# A minibinder at the surface loops of FabZ

The starting design was a helical minibinder of 66 residues, modelled against a site made mostly of loops on FabZ, the 3-hydroxyacyl-[acyl-carrier-protein] dehydratase of Polynucleobacter necessarius subsp. necessarius. All structures and effects on binding described here were computed, not measured.

Target sequence: MSTPIAIDINKILKLLPHRYPFLLVDRVLEISPRESITALKNVTMNEPFFQGHFPGFPMMPGVLIIEALAQTAALLTFSDERAEDAIYYFAGIDGARFKKPVLPGDQLIMTAKLERDRAGIYKFAVQATADGEIAAEANITCAVRTKGA

Starting design: DPEVARRAKNFRELVDMYFRQNGIDSEEKKQRVLQKGLEYFEAHKDEQIDVEEFPALVIRFYEEVQ

Here is the predicted structure of the unmutated complex.
Amino acid sequence: MSTPIAIDINKILKLLPHRYPFLLVDRVLEISPRESITALKNVTMNEPFFQGHFPGFPMMPGVLIIEALAQTAALLTFSDERAEDAIYYFAGIDGARFKKPVLPGDQLIMTAKLERDRAGIYKFAVQATADGEIAAEANITCAVRTKGA
Amino acid sequence: DPEVARRAKNFRELVDMYFRQNGIDSEEKKQRVLQKGLEYFEAHKDEQIDVEEFPALVIRFYEEVQ
Repeated sequence: MSTPIAIDINKILKLLPHRYPFLLVDRVLEISPRESITALKNVTMNEPFFQGHFPGFPMMPGVLIIEALAQTAALLTFSDERAEDAIYYFAGIDGARFKKPVLPGDQLIMTAKLERDRAGIYKFAVQATADGEIAAEANITCAVRTKGA
Repeated sequence: DPEVARRAKNFRELVDMYFRQNGIDSEEKKQRVLQKGLEYFEAHKDEQIDVEEFPALVIRFYEEVQ
């Protein structure tokens, strides 16, 4: 059974500047503008980071889970009309916890909820799950600036 | 203790992976490593332990049961 796709990879490539091997979002499943977004990444044995993290222990680095969550949050921001010419800065991470290893074969479900949007500063509560269990959570702060402003 | 149980469950997953990937065929050594993990999580139940620490613990405890 296929999950509905709110934003496919072709549109993600237009909305985000990230490319292989640093683009970490495959699909957006749901989006509520200015509120929340749910996206997914399929985690495969072909990921380049498994070469070094770790020999004998292929597990997705926690910092890359956070990066995937930040890209998910950016998609919520850029789906808004004001994001077209914006430069998006990852400004801070608070309270990061890594509770379950994310392994080859997992589907990472990523949620970002917008908690504050003021003067180009965005705060999100973010969470990633694998097999329905929390794998990572954090609060992230992003700053958006319009080019030429 | 639910937190210790969660950590032990996730630790077992990594121990199983380590043993399979390295061709280690000793159920006795596996159970000894798992027991060391449980003891560690009980002793540190009030501390923040993230799963990024677990690969090092698996290797350390495996070396201790040799």

The binder's first and third helices gathered nonpolar side chains around target Phe57. Binder Val51 and its neighbors lay along the target strand of residues from Arg97 to Pro101, while binder Glu52 reached toward target His53 and Gly62.

## The first helix and the approach to the third

N10V+D50Q was disfavored by the calculation. In the first helix, valine kept Asn10's contact with target Pro101 but had no polar group for its hydrogen bond to the Lys99 backbone. In the binder's loop, glutamine lost Asp50's bond to the backbone of target Phe98. Either loss could have mattered.

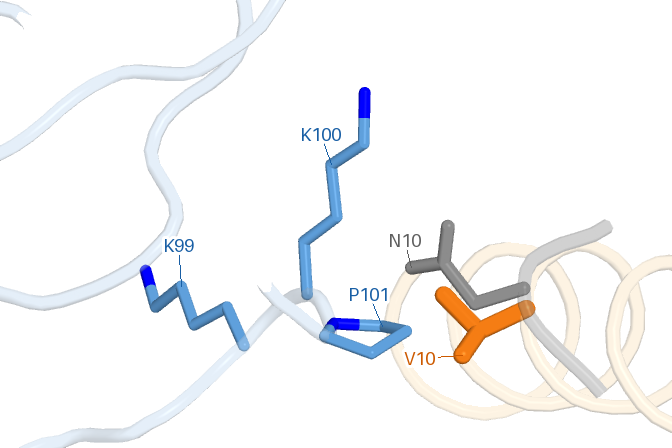
N10V beside target Lys99, Lys100 and Pro101, with the old side chain in gray, the new in orange and target residues in blue. Dashes in these pictures mark polar contacts in a single prediction; only those that persist from model to model count as bonds in the text.

E13M+E52L was predicted to weaken binding. Binder Glu13 had touched target Leu103, and Glu52 had hydrogen-bonded to target His53 and the Gly62 backbone. A leucine side chain cannot make such bonds, but the variant could not be placed reliably, so the cause remained uncertain.

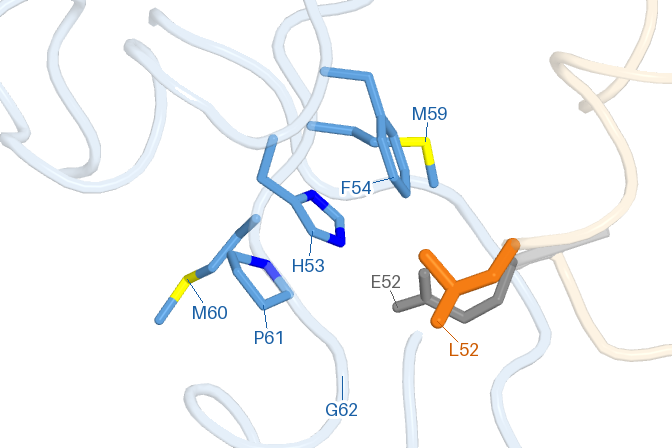
E52L near target His53, Met59 and Gly62.

N10Y+Q21N was predicted to be tolerated, without gain, and was not kept. Binder Tyr10 lay along target Lys99 to Pro101, exchanging the Lys99 backbone bond for one to Glu133. Further along the helix, Asn21 hydrogen-bonded to the backbone of target Gly56, which glutamine had simply touched.

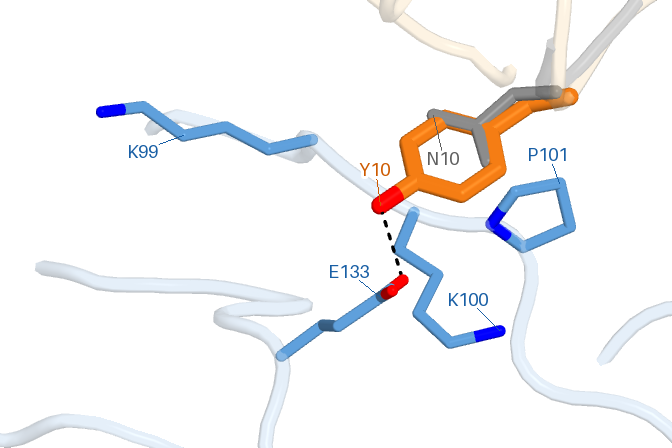
N10Y with target Lys99, Lys100, Pro101 and Glu133.

N10Y alone was also computed to be neutral, leaving the starting design as the running best. The tyrosine made the same contacts, and its broader surface may only have offset the lost backbone bond and lost contacts elsewhere with target Leu103 and Phe57.

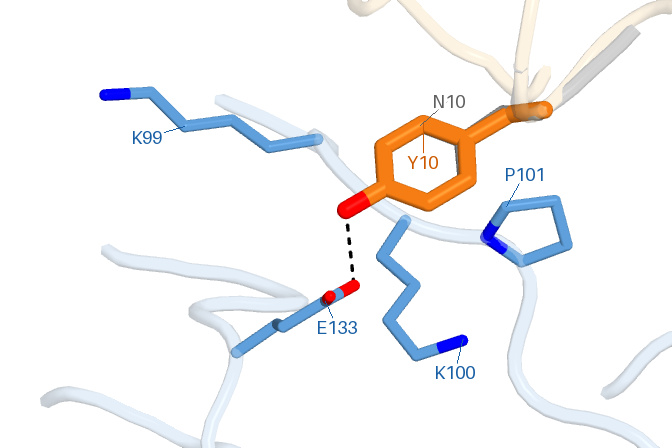
N10Y as a single replacement, beside target Lys99 to Pro101 and Glu133.

The calculation disfavored L14M+I49L. In the first helix, methionine preserved Leu14's contact with target Phe57 and also reached Met59, while binder loop position 49 had no lasting contact before or after. The contacts did not explain the decline.

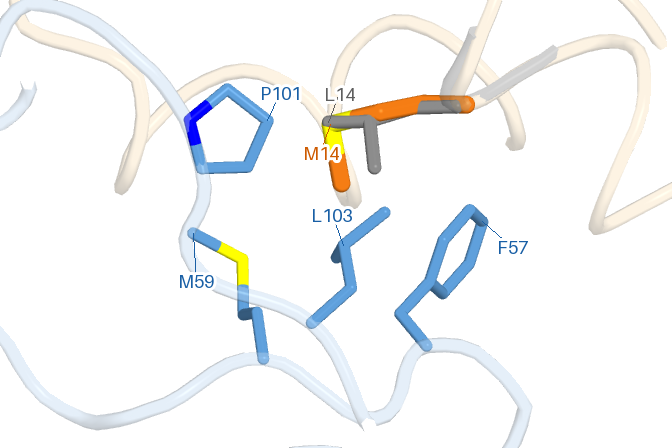
L14M among target Phe57, Met59, Pro101 and Leu103.

## The surface around target Met59 and Phe57

M17F+E52F was computed to be unfavorable. Binder Phe52 nestled among target His53, Met59, Pro61, Gly62 and Phe98, but without the glutamate's hydrogen bonds. Binder position 17 also lost touch with target Phe57, and Asp50 let go of target Phe98, so neither replacement could be blamed alone.

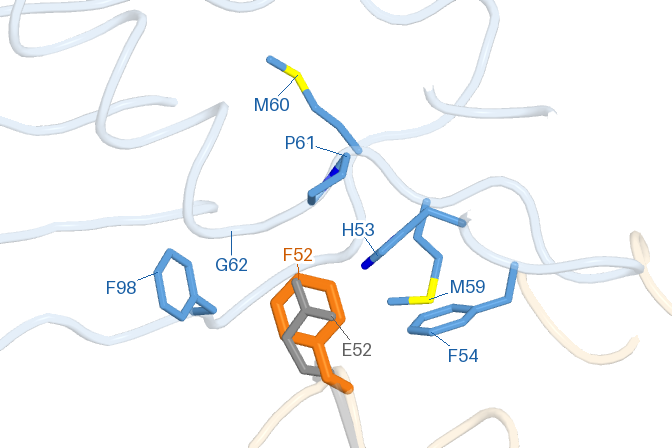
E52F among target His53, Met59, Pro61, Gly62 and Phe98.

E52Y was predicted to strengthen binding and became the running best. Its ring met the same target residues as phenylalanine had, and the tyrosine also hydrogen-bonded to the backbone of target Met60 and Gly62. It probably suited this pocket by covering nonpolar surface while still offering a partner to polar backbone groups.

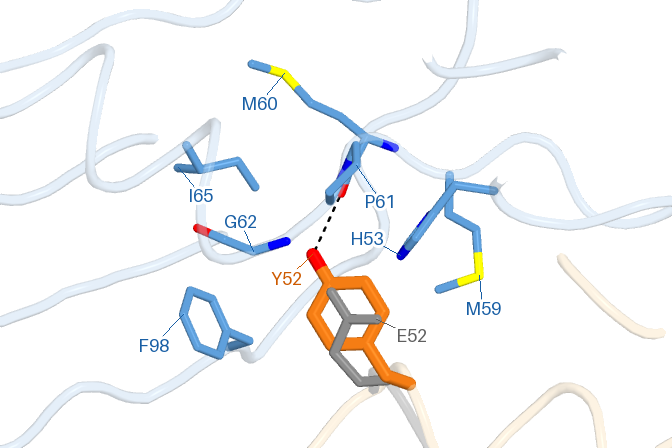
E52Y with target His53, Met59 to Gly62, and Phe98.

I59W, in the third helix, was predicted to be damaging. Tryptophan rested against target Phe57 as isoleucine had, so the added bulk found no new partner. The contacts alone gave no reason for the penalty.

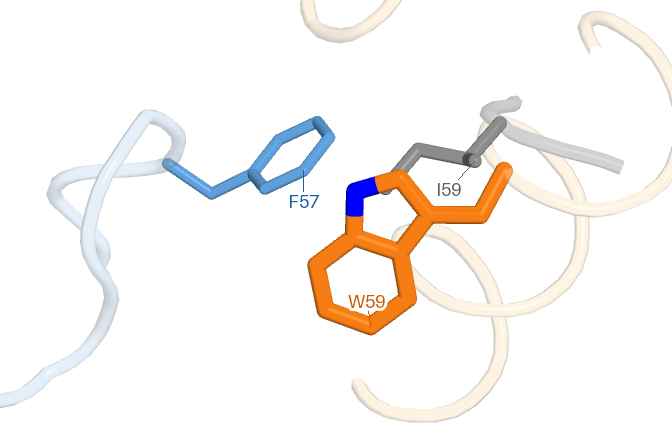
I59W next to target Phe57.

K9E+L14Y was strongly disfavored by the calculation, and no dependable binding arrangement emerged. Binder Lys9 had formed a salt bridge with target Glu133, and Leu14 had sat among target Phe57, Met59 and Pro101. Charge repulsion and a larger, more polar side chain in a nonpolar site were both plausible causes.

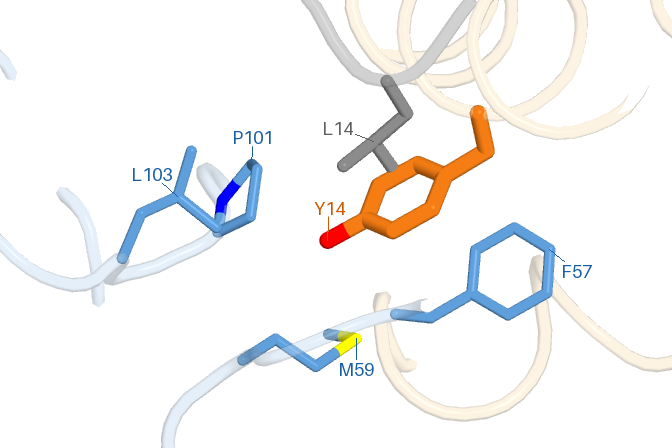
L14Y near target Phe57, Met59 and Pro101.

V51W was predicted to be severely damaging. At the start of the third helix, valine had fitted against target Met59 and Phe98 to Pro101, with its backbone hydrogen-bonded to that of Phe98. The variant had no trustworthy placement, probably because tryptophan was too large for so close an approach.

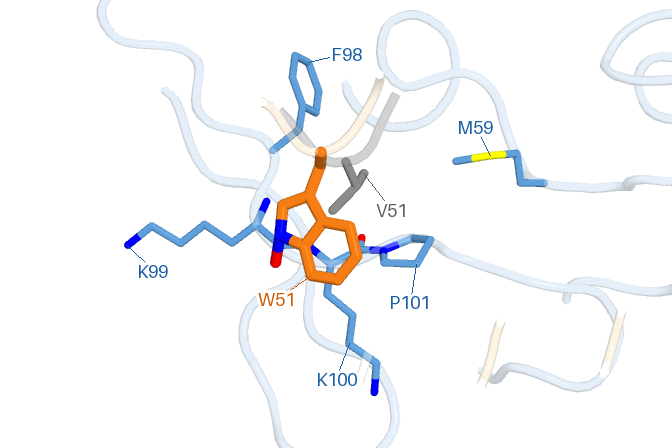
V51W beside target Met59 and Phe98 to Pro101.

## From target Arg97 to Leu103

N10Y+Q48Y was favored by the calculation, and both replacements were carried forward. Binder Tyr10 again covered target Lys99 to Pro101 and bonded to Glu133. In the binder's loop, Tyr48 kept the contact with target Arg97 and added a hydrogen bond to the Phe98 backbone. The earlier neutrality of N10Y pointed toward Tyr48, but that comparison predated E52Y, so the credit could not be divided.

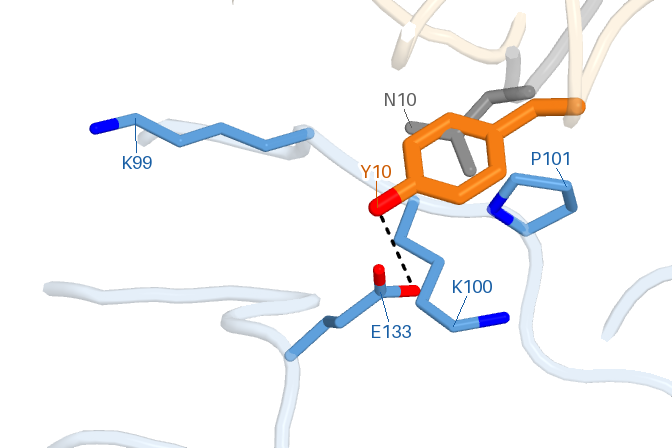
N10Y against target Lys99, Lys100, Pro101 and Glu133.

P2A+E13T was predicted to be advantageous and joined the running best. Within the first helix, position 2 made no persistent target contact, and position 13 only grazed target Leu103 with either side chain. The interface did not account for the gain, which might have arisen within the helix itself.

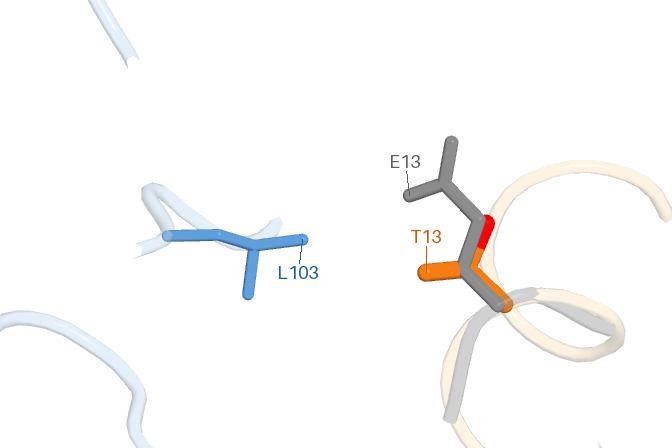
E13T near target Leu103.

## The pocket at target Gly62 and the flanking loops

M17V+Y52L was predicted to weaken binding greatly, and the complex could not be modelled with confidence. Binder Met17 had by then been resting on target Leu103. Leucine at 52 offered neither the ring nor the hydroxyl of tyrosine, a likely cost in the pocket, although the shorter valine at 17 may have contributed.

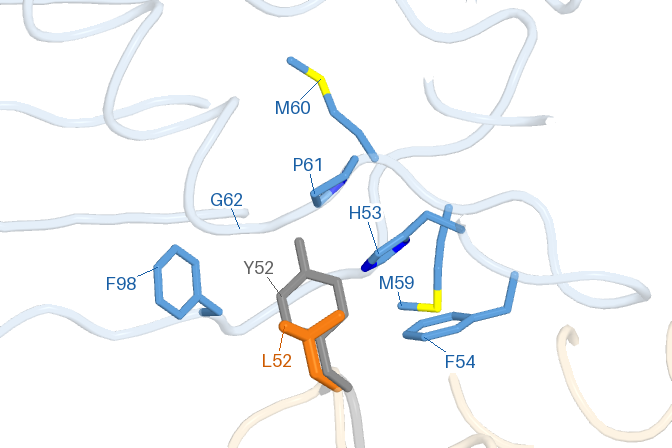
Y52L among target His53, Met59 to Gly62, and Phe98.

T13I+Q21D made little difference to the calculation and was not retained. Binder Ile13 met target Leu103 more fully than threonine had, while the shorter Asp21 nearly lost contact with target Gly56. The effects may have cancelled, or both may have been small.

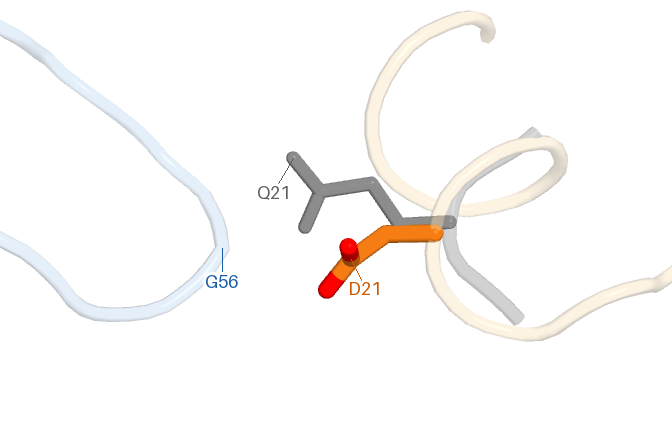
Q21D beside target Gly56.

Q21A+Y48H was computed to be unfavorable. Binder Ala21 scarcely reached target Gly56, and His48 stayed against target Arg97 but lost the bond to the Phe98 backbone. This was consistent with a useful role for tyrosine's longer reach, without isolating it.

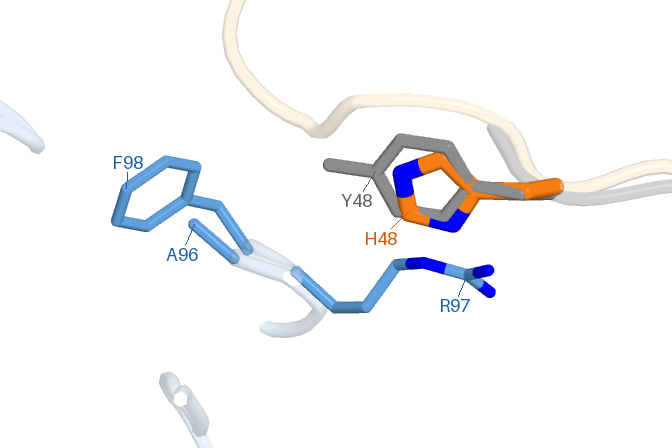
Y48H with target Ala96, Arg97 and Phe98.

The calculation disfavored R6E+L14F. Binder position 6 lost a faint contact with target Glu133. Binder Phe14 added target Pro101 to leucine's partners, but Val51 lost target Met59 and Val58 lost target Phe57, suggesting that the larger ring displaced its neighbors.

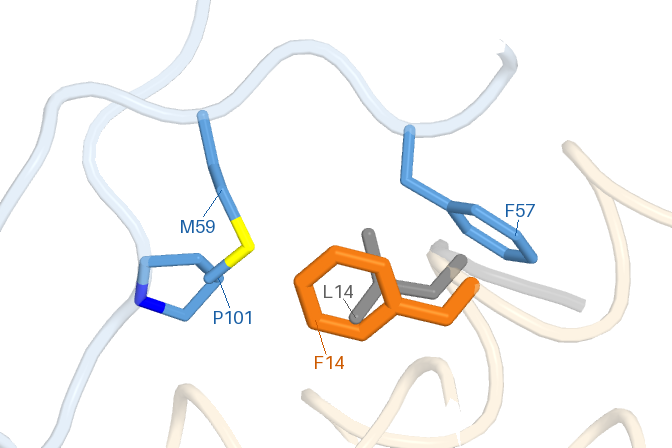
L14F among target Phe57, Met59 and Pro101.

Y48K+P55I was computed to be highly unfavorable and gave no reliable docked structure. It removed both the binder tyrosine that spanned target Arg97 and Phe98 and the compact third-helix proline seated on target Phe57 and Met59. Lysine might also have been repelled by Arg97.

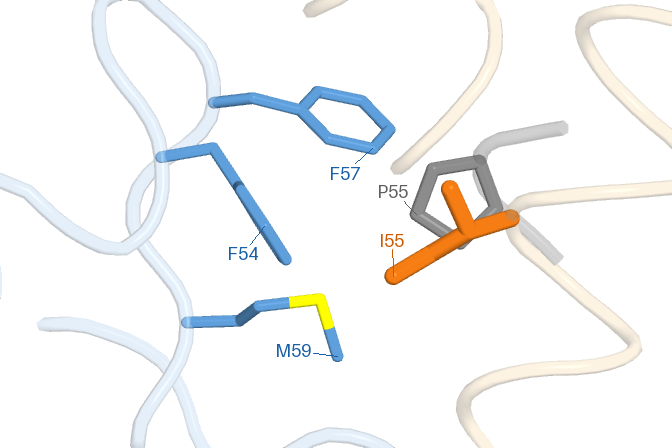
P55I near target Phe54, Phe57 and Met59.

## The charged patch at target Glu133

Y10E was predicted to weaken binding. Glutamate formed a salt bridge with target Lys100, but it gave up the tyrosine's contact with Lys99 and its hydrogen bond to Glu133, placing a like charge near that carboxylate instead. These costs apparently outweighed the new ion pair.

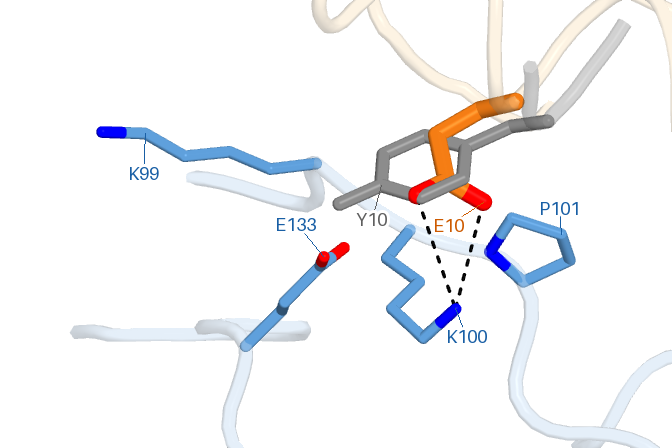
Y10E beside target Lys99, Lys100, Pro101 and Glu133.

K9Y+Y48Q was predicted to be very damaging. Binder position 9 lost its salt bridge to target Glu133 and found no steady substitute. Binder Gln48 touched and hydrogen-bonded to target Arg97 but lacked the bond to the Phe98 backbone. Both losses may have contributed.

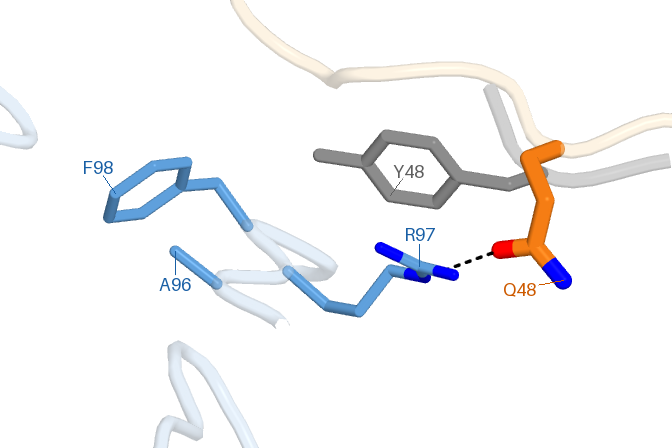
Y48Q with target Ala96, Arg97 and Phe98.

## The interface as a whole

The best design carried P2A+N10Y+E13T+Q48Y+E52Y. The calculation strongly favored it over the starting design, and its interface was modelled with confidence.

Final design: DAEVARRAKYFRTLVDMYFRQNGIDSEEKKQRVLQKGLEYFEAHKDEYIDVYEFPALVIRFYEEVQ

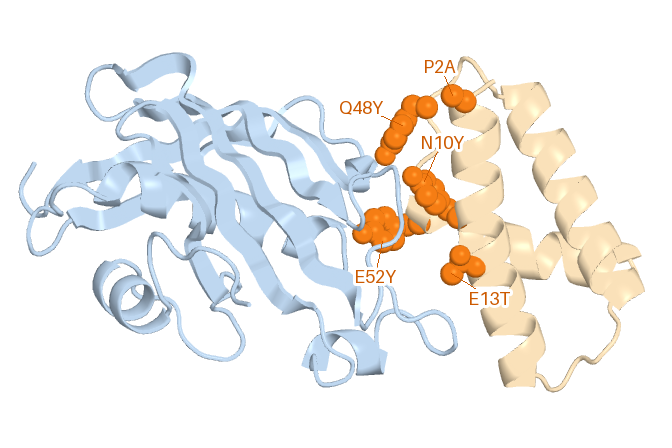
The final complex, with the target in pale blue, the binder in pale orange and the side chains that differ from the start as orange spheres.

The predictions favored a binder that combined nonpolar contact with hydrogen bonds to the backbone of the FabZ loops. Binder Tyr52, in the pocket by target Met60 and Gly62, was the clearest case. Binder Tyr48 and Tyr10 were favored as a pair, bonding to the target Phe98 backbone and the Glu133 side chain respectively, with binder Lys9 supplying a positive partner for Glu133. A small Val51 sat close against target Phe98, and binder Leu14, Tyr18, Pro55, Val58 and Ile59 surrounded target Phe57. Binder Ala2 and Thr13 were favored together despite having little contact.

The predictions argued against tryptophan at binder positions 51 and 59 and against negative charge facing target Glu133. On the evidence of paired replacements only, they also discouraged exchanging binder Leu14 for a longer or aromatic side chain, giving up Tyr48, or placing a purely nonpolar side chain at 52.